The target is a peptidase A2 domain-containing protein from a marine sediment metagenome.

Target sequence: MQPPAKSFTSSYDRMSRVLQNEVHITDAFKPSSITGTISPQTLNAKKYSAIWDTGATGTVITQKVVNDLGLKQVGVTQLTTASGKKDDAPLYLVAIFLPNLVYRSELMVVEASVTGNAEVLIGMDIIGSGDFAVTNKDGKTVFTFRMPSIERIDFAKQQPRISSPPGKIGRNDPCPCGSGKKFKKCHGK

Starting binder sequence: VDEVLRELPLPPRAEVRDARGNYLRVTKRREGDRLRVEREVLVGGVRDVRVFFFALEQLAAGDEEKRSRVFDAIRAMWREVREADRAARQ

Predicted complex (target, then binder):
């Protein structure tokens, strides 16, 4: 029994080199202990700007986030940076709300610096839990995410459309679907 | 301290692999005064490892709710392996 996927889309009216949106963070919670609606508002979660980074193994919050929320350190973790490994990076347990009520109620995050004007760096611990896509058609960046993962997309199995309208496809021509079968044995039956 | 470890009766290691050699592996072990928890993923030749350390005396001395939330986060890693293993068998 799989819960229905929840998703969001963040759109830009131009090309963006940074995938950034707003998230809400609060202390970790057990969903079963919450009566009523689970939302950033009902949990008094605070809003932060987040950069999405597939190159980050784990999600990062800044010291400002820790201080704002009064978070208590729960451990330490290893953090690999350009300058080397650090075995004592502070570890916290948080809840994070992504747009459209996509959330993680218990997420282990590390405190570190985040570049730019963001206070959160979303890593593969979140991205790898769902489906994540970025498109740039017409120079307008869109990125979208859903959780859990429900689809495998493989652009390498797509064929460019090179055919005329279907009525012009001969019976012995390759089927335009890319199956490798003749049209008469596939979509021309 | 030992009571804390008994509250987390997970097997020391769990793993799921697919036919391509991708895997998800979780381990836990005591390392002196700390509990070491490790999550390792290999997908498409890219290996990600996260290592977490929790001070056992802080877990034992801390309030029960904080300990419970930490343990739920650790249990979620083992649950992730079980869910992946069930999906792979279907």
């Amino acid at each position: 029994m799989q819960p229905p996927a929840k998703s969001f889309t963040s759109s830009y009216d131009r090309m963006s080199r940074v995938l950034q949106n707003e998230v809400h963070i609060t202390d970790a919670f057990k969903p079963s202990s919450i009566t009523g609606t689970i939302s950033p508002q009902t949990l008094n979660a605070k809003k932060y700007s987040a950069i999405w980074d597939t190159g980050a193994t784990g999600t990062v919050i800044t010291q400002k986030v820790v201080n704002d929320l009064g978070l208590k350190q729960v451990g330490v973790t290893q953090l690999t940076t350009a300058s080397g490994k650090k075995d004592d990076a502070p570890l916290y347990l948080v809840a994070i709300f992504l747009p459209n009520l996509v959330y993680r109620s218990e997420l282990m995050v590390v405190e570190a610096s985040v570049t730019g004007n963001a206070e959160v760096l979303i890593g593969m611990d979140i991205i790898g839990s769902g489906d994540f896509a970025v498109t740039n058609k017409d120079g307008k960046t869109v990125f979208t995410f859903r959780m859990p993962s429900i689809e495998r997309i493989d652009f390498a199995k797509q064929q460019p459309r090179i055919s005329s309208p279907p009525g012009k496809i001969g019976r012995n021509d390759p089927c335009p679907c890319g199956s490798g079968k003749k049209f008469k044995k596939c979509h021309g039956k | 301290v030992d009571e804390v470890l008994r509250e987390l009766p997970l097997p020391p290691r769990a793993e799921v692999r697919d036919a391509r050699g991708n895997y998800l592996r979780v381990t836990k072990r005591r390392e002196g005064d700390r509990l070491r928890v490790e999550r390792e993923v290999l997908v498409g030749g890219v290996r990600d490892v996260r290592v977490f350390f929790f001070a056992l005396e802080q877990l034992a001395a801390g309030d029960e709710e904080k300990r419970s939330r930490v343990f739920d986060a650790i249990r979620a890693m083992w649950r992730e392996v079980r869910e992946a293993d069930r999906a792979a068998r279907q």

All structures and effects on binding described here are computed predictions, not measurements.

## Candidate 1: Arg69Ser

Arg69Ser appears to improve predicted binding to the target. In the binder's third helix, Arg69 forms a salt bridge with target Asp27, lies against Ala28 and hydrogen-bonds to its backbone. Serine instead contacts and hydrogen-bonds to target Glu106. Binder Lys66 takes over the Asp27 salt bridge, and binder Gln58 gains a hydrogen bond to the backbone of target Gln73. A shorter, uncharged side chain may let this helix settle more comfortably. The variant becomes the baseline.

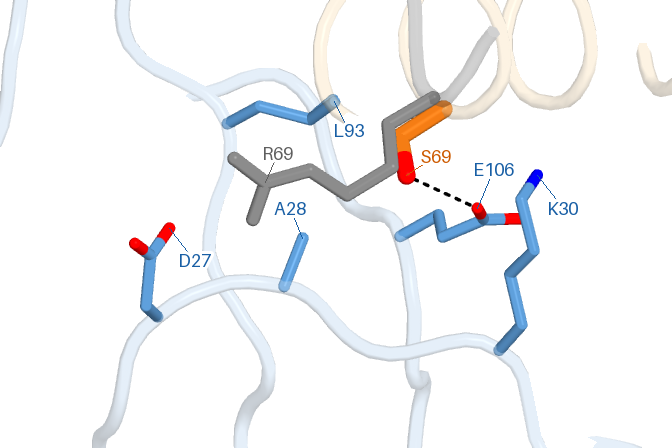
Arg69Ser near target Asp27, Ala28 and Glu106, with the old side chain in gray, the new one in orange and target residues in blue. In every panel, a dashed line is a polar contact in that particular model; the text counts only contacts that most of the models share.

## Candidate 2: Lys66Tyr

Lys66Tyr is evaluated for its effect on binding, and the computed call is unfavorable. Tyrosine keeps this helix position in contact with target Val74 but cannot form lysine's salt bridge with target Asp27. Binder Val51 also loses its packing against target Gln78. The cost may come from the missing charge pair, from a poor fit of the bulky ring, or from both. Lys66 stays.

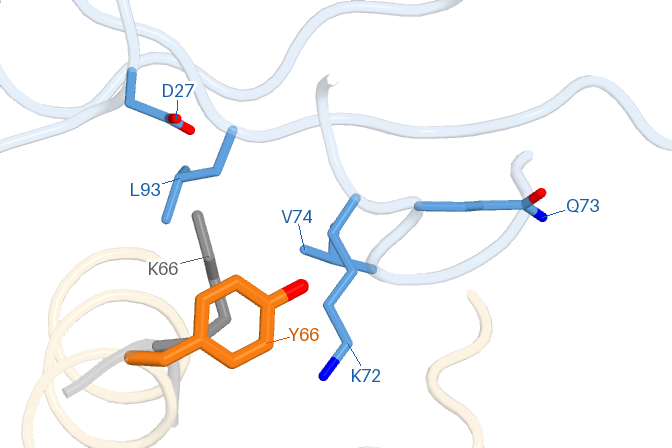
Lys66Tyr with target Asp27 and Val74.

## Candidate 3: Gly62Phe

If Gly62Phe is introduced, the predicted verdict for binding is improvement. Gly62, in a binder loop, has no lasting contact with the target, whereas phenylalanine rests against target Val74. Binder Glu65 gains a hydrogen bond to target Ser33, while binder Arg50, Val51 and Lys66 lose packing against target Thr57, Gln78 and Val74, respectively. Covering a hydrophobic valine with an aromatic ring plausibly outweighs these losses. Phe62 joins the baseline.

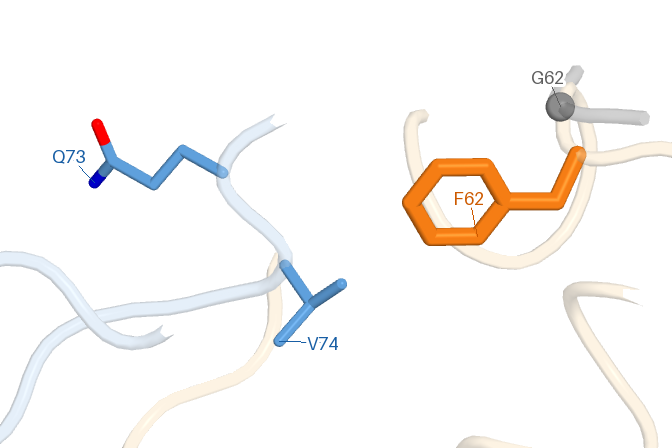
Gly62Phe beside target Gln73 and Val74.

## Candidate 4: Phe54Met

Modelled binding by the Phe54Met variant resembles that of the baseline. From the binder's fourth strand, Phe54 packs against target Leu91 and Met108, while methionine only grazes target Val74 and Gly75. The contacts do not explain why this loss is tolerated. Phe54 is retained.

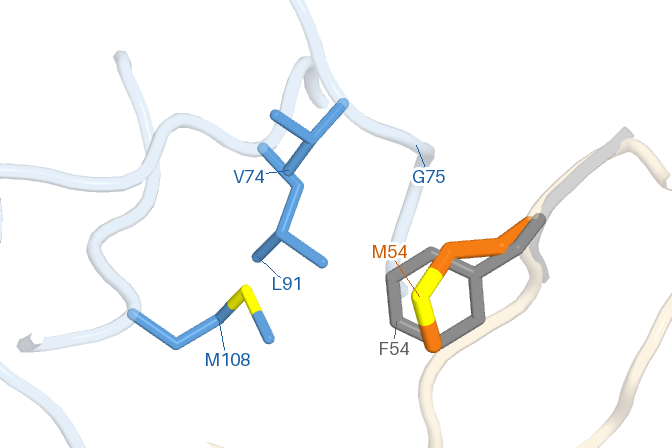
Phe54Met among target Val74, Gly75, Leu91 and Met108.

## Candidate 5: Gln58Met

Swapping in Gln58Met is expected to leave an equally good binder. This position in the second helix gives up its hydrogen bond to the backbone of target Gln73 and packs against target Val74 instead. Binder Val51 regains contact with target Gln78. A polar interaction seems to be traded for nonpolar contact of similar worth, and the baseline keeps Gln58.

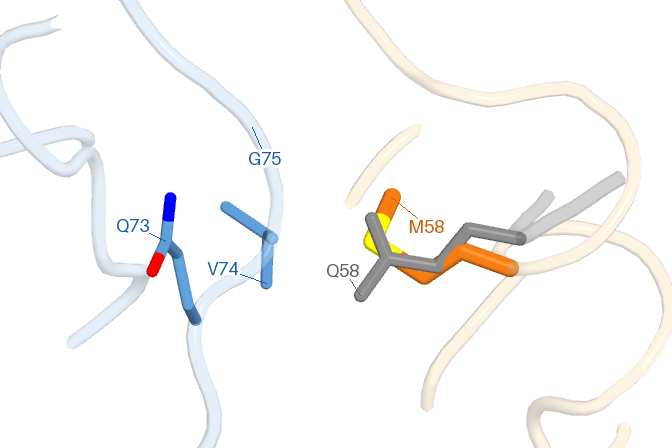
Gln58Met next to target Gln73 and Val74.

## Candidate 6: Val70Phe

Val70Phe appears to impair binding in the model. Val70, in the third helix, sits against target Val74, but the larger phenylalanine reaches to target Met108. Binder Phe52 loses its own contact with Met108, and binder Phe54 picks up target Gly75. The ring probably crowds an occupied hydrophobic patch, displacing a neighbor from its partner. Val70 remains.

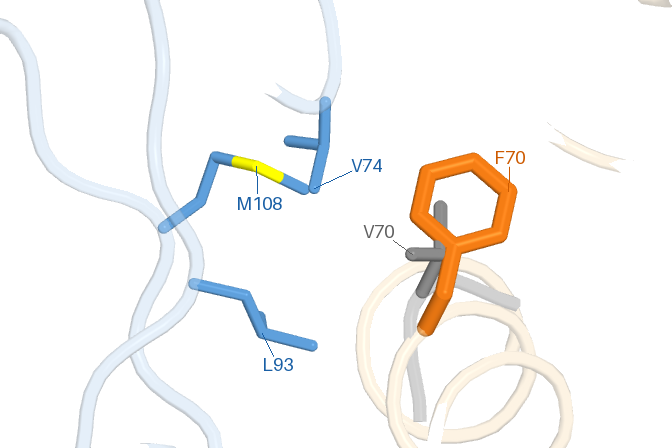
Val70Phe with target Val74, Leu93 and Met108.

## Candidate 7: Val70Thr

Assessed for its effect on binding, Val70Thr receives a neutral prediction. Threonine has valine's branched shape, with a hydroxyl replacing one methyl group. It makes only light contact with target Val74 and Leu93, and binder Glu65 loses its hydrogen bond to target Ser33. Taken with the phenylalanine result, this suggests that compact size matters more here than strict hydrophobicity. The baseline is unchanged.

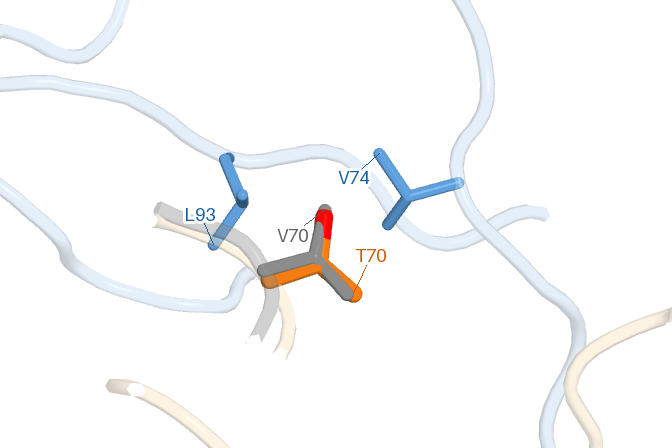
Val70Thr near target Val74 and Leu93.

## Candidate 8: Phe52Trp

With Phe52Trp introduced, the computed verdict for binding is no change. Phe52, in the fourth strand, packs against target Thr77, Leu91 and Met108, and tryptophan keeps only the Leu91 contact. The larger ring system may preserve enough hydrophobic cover to compensate, but it brings no advantage. Phe52 is kept.

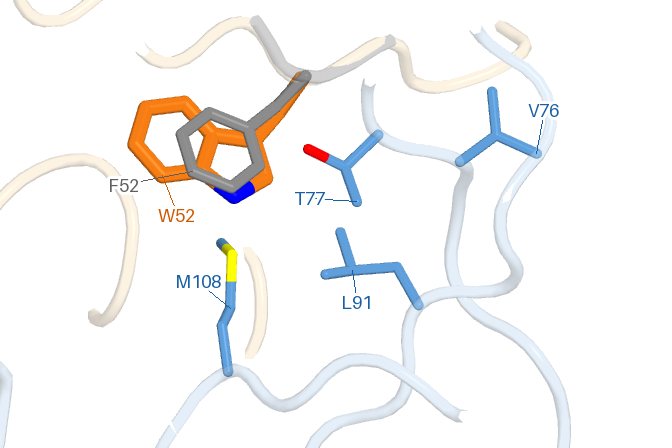
Phe52Trp facing target Thr77, Leu91 and Met108.

## Candidate 9: Asp48Glu

Predicted binding by the Asp48Glu variant matches that of the baseline. At this fourth-strand position, both acidic side chains lie against target Thr57. The extra methylene group preserves the charge and finds no new partner, which is consistent with the unchanged outcome. Asp48 stays.

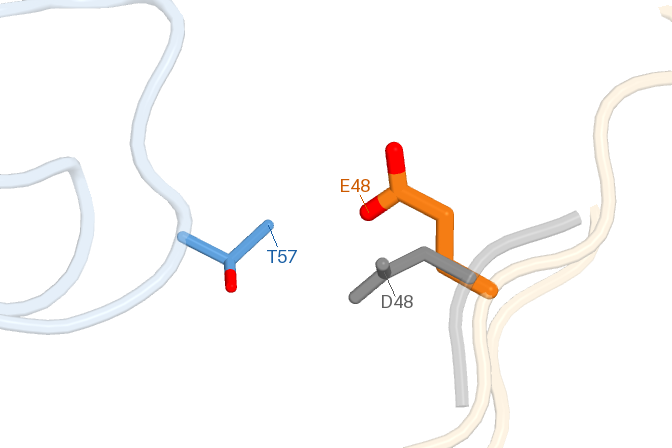
Asp48Glu beside target Thr57.

## Candidate 10: Glu65Thr

Substituting Glu65Thr leaves the binder's expected affinity about the same. Glu65, in the third helix, hydrogen-bonds to target Ser33, while the shorter threonine merely brushes target Lys30. The bond to Ser33 seems to be worth little, as is common where water can supply alternative partners. The mutation is not adopted.

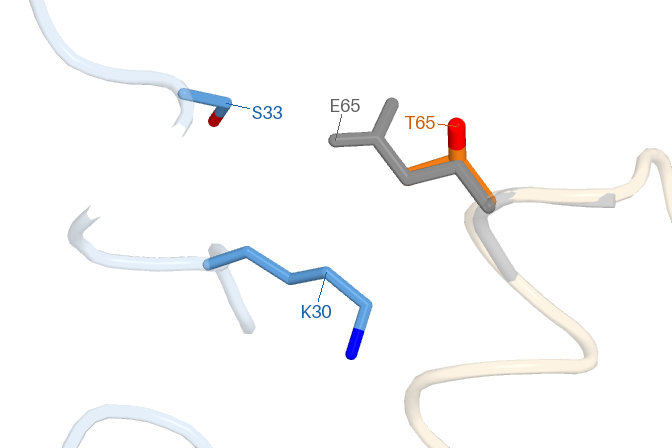
Glu65Thr with target Lys30 and Ser33.

## Candidate 11: Asp48His

Asp48His appears to have no effect on computed binding. Histidine loses aspartate's packing against target Thr57 and forms no persistent contact of its own, while binder Arg50 gains a hydrogen bond to target Thr77. The two changes may offset each other, or position 48 may simply contribute little. The baseline stands.

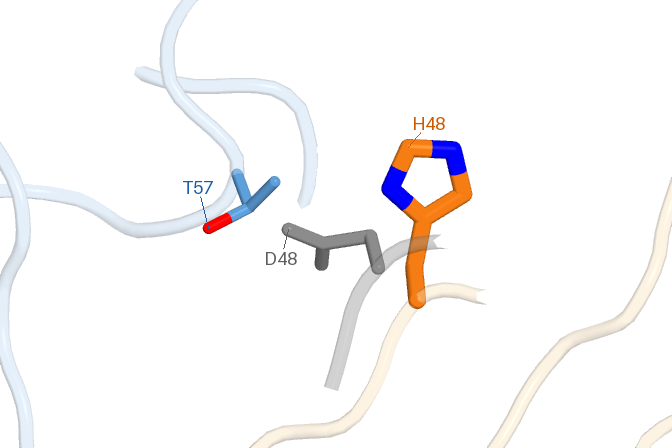
Asp48His near target Thr57.

## Candidate 12: Asp48Met

When Asp48Met is evaluated for binding, the predicted call is neutral. Methionine only skims target Thr57, against which aspartate packs. Acidic, aromatic and nonpolar replacements all fare alike, so the target apparently asks for no particular chemistry from this position. Asp48 is again retained.

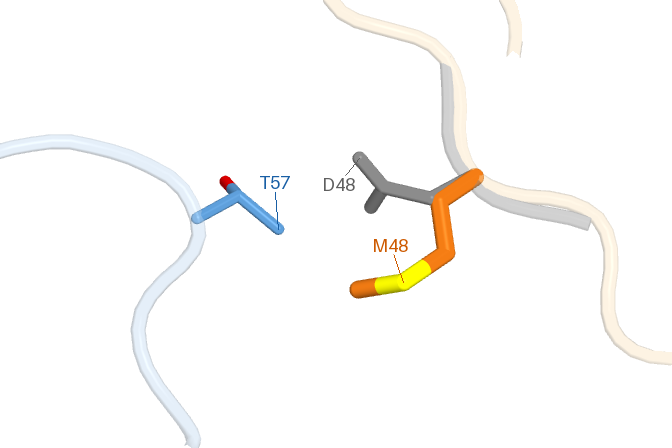
Asp48Met alongside target Thr57.

## Candidate 13: Phe53Trp/Gln58Thr/Ala73Leu

If Phe53Trp/Gln58Thr/Ala73Leu is introduced, the modelled verdict for binding is no change. In the fourth strand, Trp53 preserves phenylalanine's backbone hydrogen bonding and packing with target Val76, and extends to target Thr77, Gln78 and Asp87. In the third helix, Leu73 packs against target Leu93 and Met108, which alanine hardly reaches.

Against these gains, binder Thr58 loses the hydrogen bond to the backbone of target Gln73, and binder Phe54 loses contact with target Leu91. Gains and losses may cancel, although the individual effects cannot be separated. None of these mutations is carried forward.

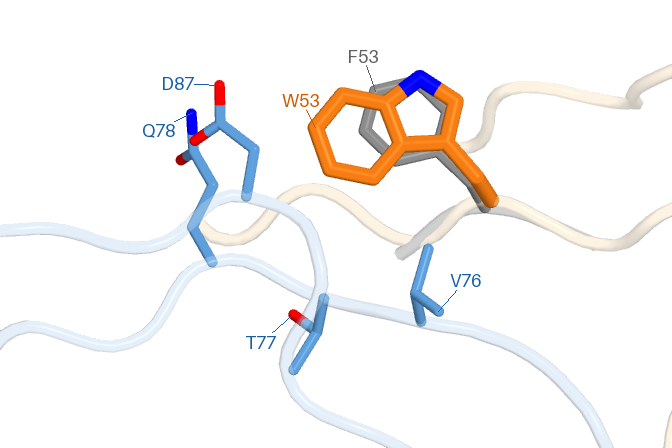
Phe53Trp with target Val76, Thr77, Gln78 and Asp87.

## Candidate 14: Arg50Gln/Lys66Leu/Ser69Ile

Predicted binding by the Arg50Gln/Lys66Leu/Ser69Ile variant surpasses that of the baseline. Ile69 gives up serine's hydrogen bond to target Glu106 but nestles among target Ala28, Phe29, Lys30, Leu93 and Glu106. Its branched hydrocarbon suits a site that offers nonpolar residues and the aliphatic portions of charged ones. Leu66 forfeits the salt bridge with target Asp27 and lies loosely by target Lys72 and Val74. In the fourth strand, Gln50 packs against target Thr57, which arginine only grazes in the baseline.

Elsewhere, binder Asp48 gains a hydrogen bond to target Thr57, and binder Val51 and Val70 gain packing against target Gln78 and Leu93, respectively. Binder Glu65 loses its bond to target Ser33. The packing around Ile69 is a plausible contributor, but no mutation can be credited alone. The Asp27 salt bridge seems dispensable in this combination, so charge loss may not fully explain the Lys66Tyr result. The triple variant becomes the baseline.

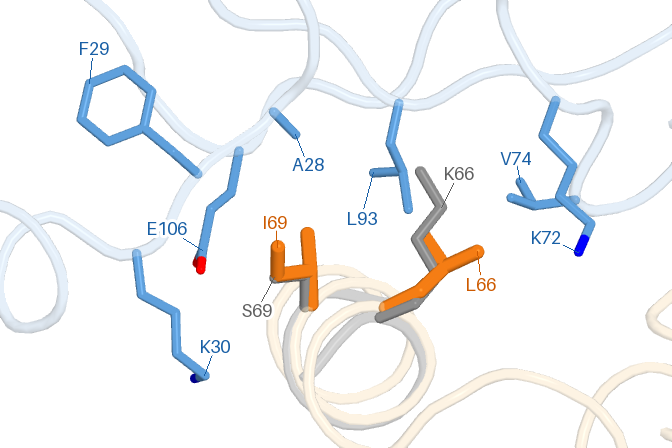
Ser69Ile and Lys66Leu with target Ala28, Phe29, Lys30, Lys72, Val74, Leu93 and Glu106.

## Candidate 15: Val51Ile

Swapping in Val51Ile is predicted to give an equally strong binder. Both residues use their backbone in the fourth strand to hydrogen-bond with target Thr77 and Gln78. Isoleucine loses valine's packing against Gln78, but binder Phe53 takes it up. This position probably acts mainly through its backbone, which either strand-favoring residue can present. Val51 stays.

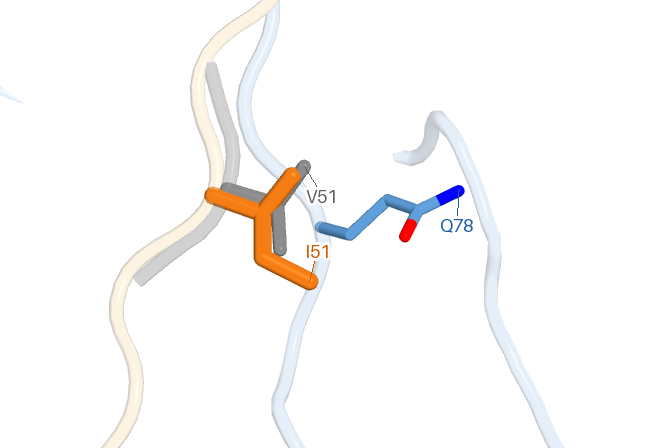
Val51Ile next to target Gln78.

## Candidate 16: Phe54Leu

Phe54Leu appears to weaken predicted binding. The phenylalanine ring packs against target Leu91 and Met108, whereas leucine makes only glancing contact with target Val74 and Met108. Leucine may be too short to fill the space. Methionine also loses this packing, yet is tolerated in an earlier baseline, so the contacts alone do not explain the difference, and its greater reach and flexibility may matter. Phe54 is kept.

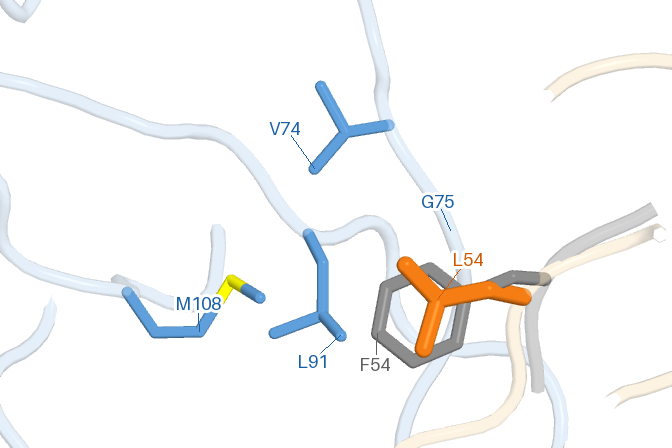
Phe54Leu among target Val74, Leu91 and Met108.

## The resulting design and the target's preferences

The best design is candidate 14, which differs from the start by Arg50Gln/Gly62Phe/Lys66Leu/Arg69Ile. Its predicted binding is far better than that of the starting binder, and its interface is modelled with confidence.

Final binder sequence: VDEVLRELPLPPRAEVRDARGNYLRVTKRREGDRLRVEREVLVGGVRDVQVFFFALEQLAAFDEELRSIVFDAIRAMWREVREADRAARQ

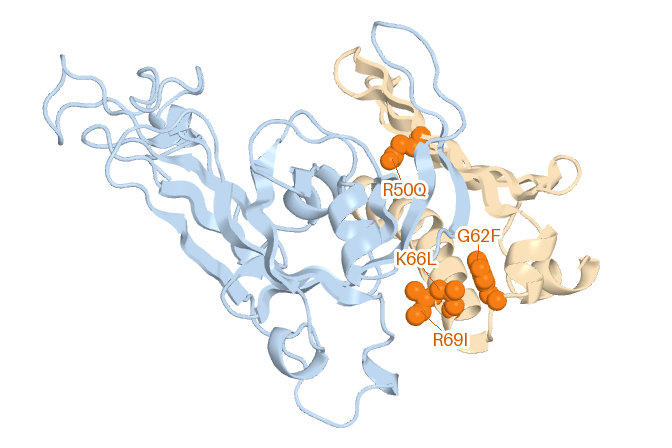
The final complex, with the target in pale blue, the binder in pale orange and side chains that differ from the start as orange spheres.

The predictions favor a binder that pairs a strand with target Val76 through Gln78 and covers the neighboring hydrophobic surface. Binder positions 51 and 53 supply the backbone hydrogen bonds and call for strand-compatible residues. Positions 52 and 54 suit large hydrophobic side chains, with phenylalanine at both packing against target Leu91 and Met108. An aromatic ring at loop position 62 extends the cover over target Val74 and, in the final design, Lys72.

In the third helix, the predictions favor a compact residue at position 70, against target Val74 and Leu93, and an uncharged one at position 69. Serine there improves on arginine, and isoleucine, together with Gln50 and Leu66, belongs to the best combination. Around the edge, binder Gln58 hydrogen-bonds to the backbone of target Gln73, while binder Ser68 and Asp72 engage target Lys30. The latter pair is untested, and Asp72 also lies near the like charge of target Glu106.

Positions 48, 58 and 65 tolerate the replacements tried, and tryptophan at position 52 offers no predicted gain. The substitutions to avoid, according to the predictions, are phenylalanine at position 70, tyrosine at position 66 and leucine at position 54.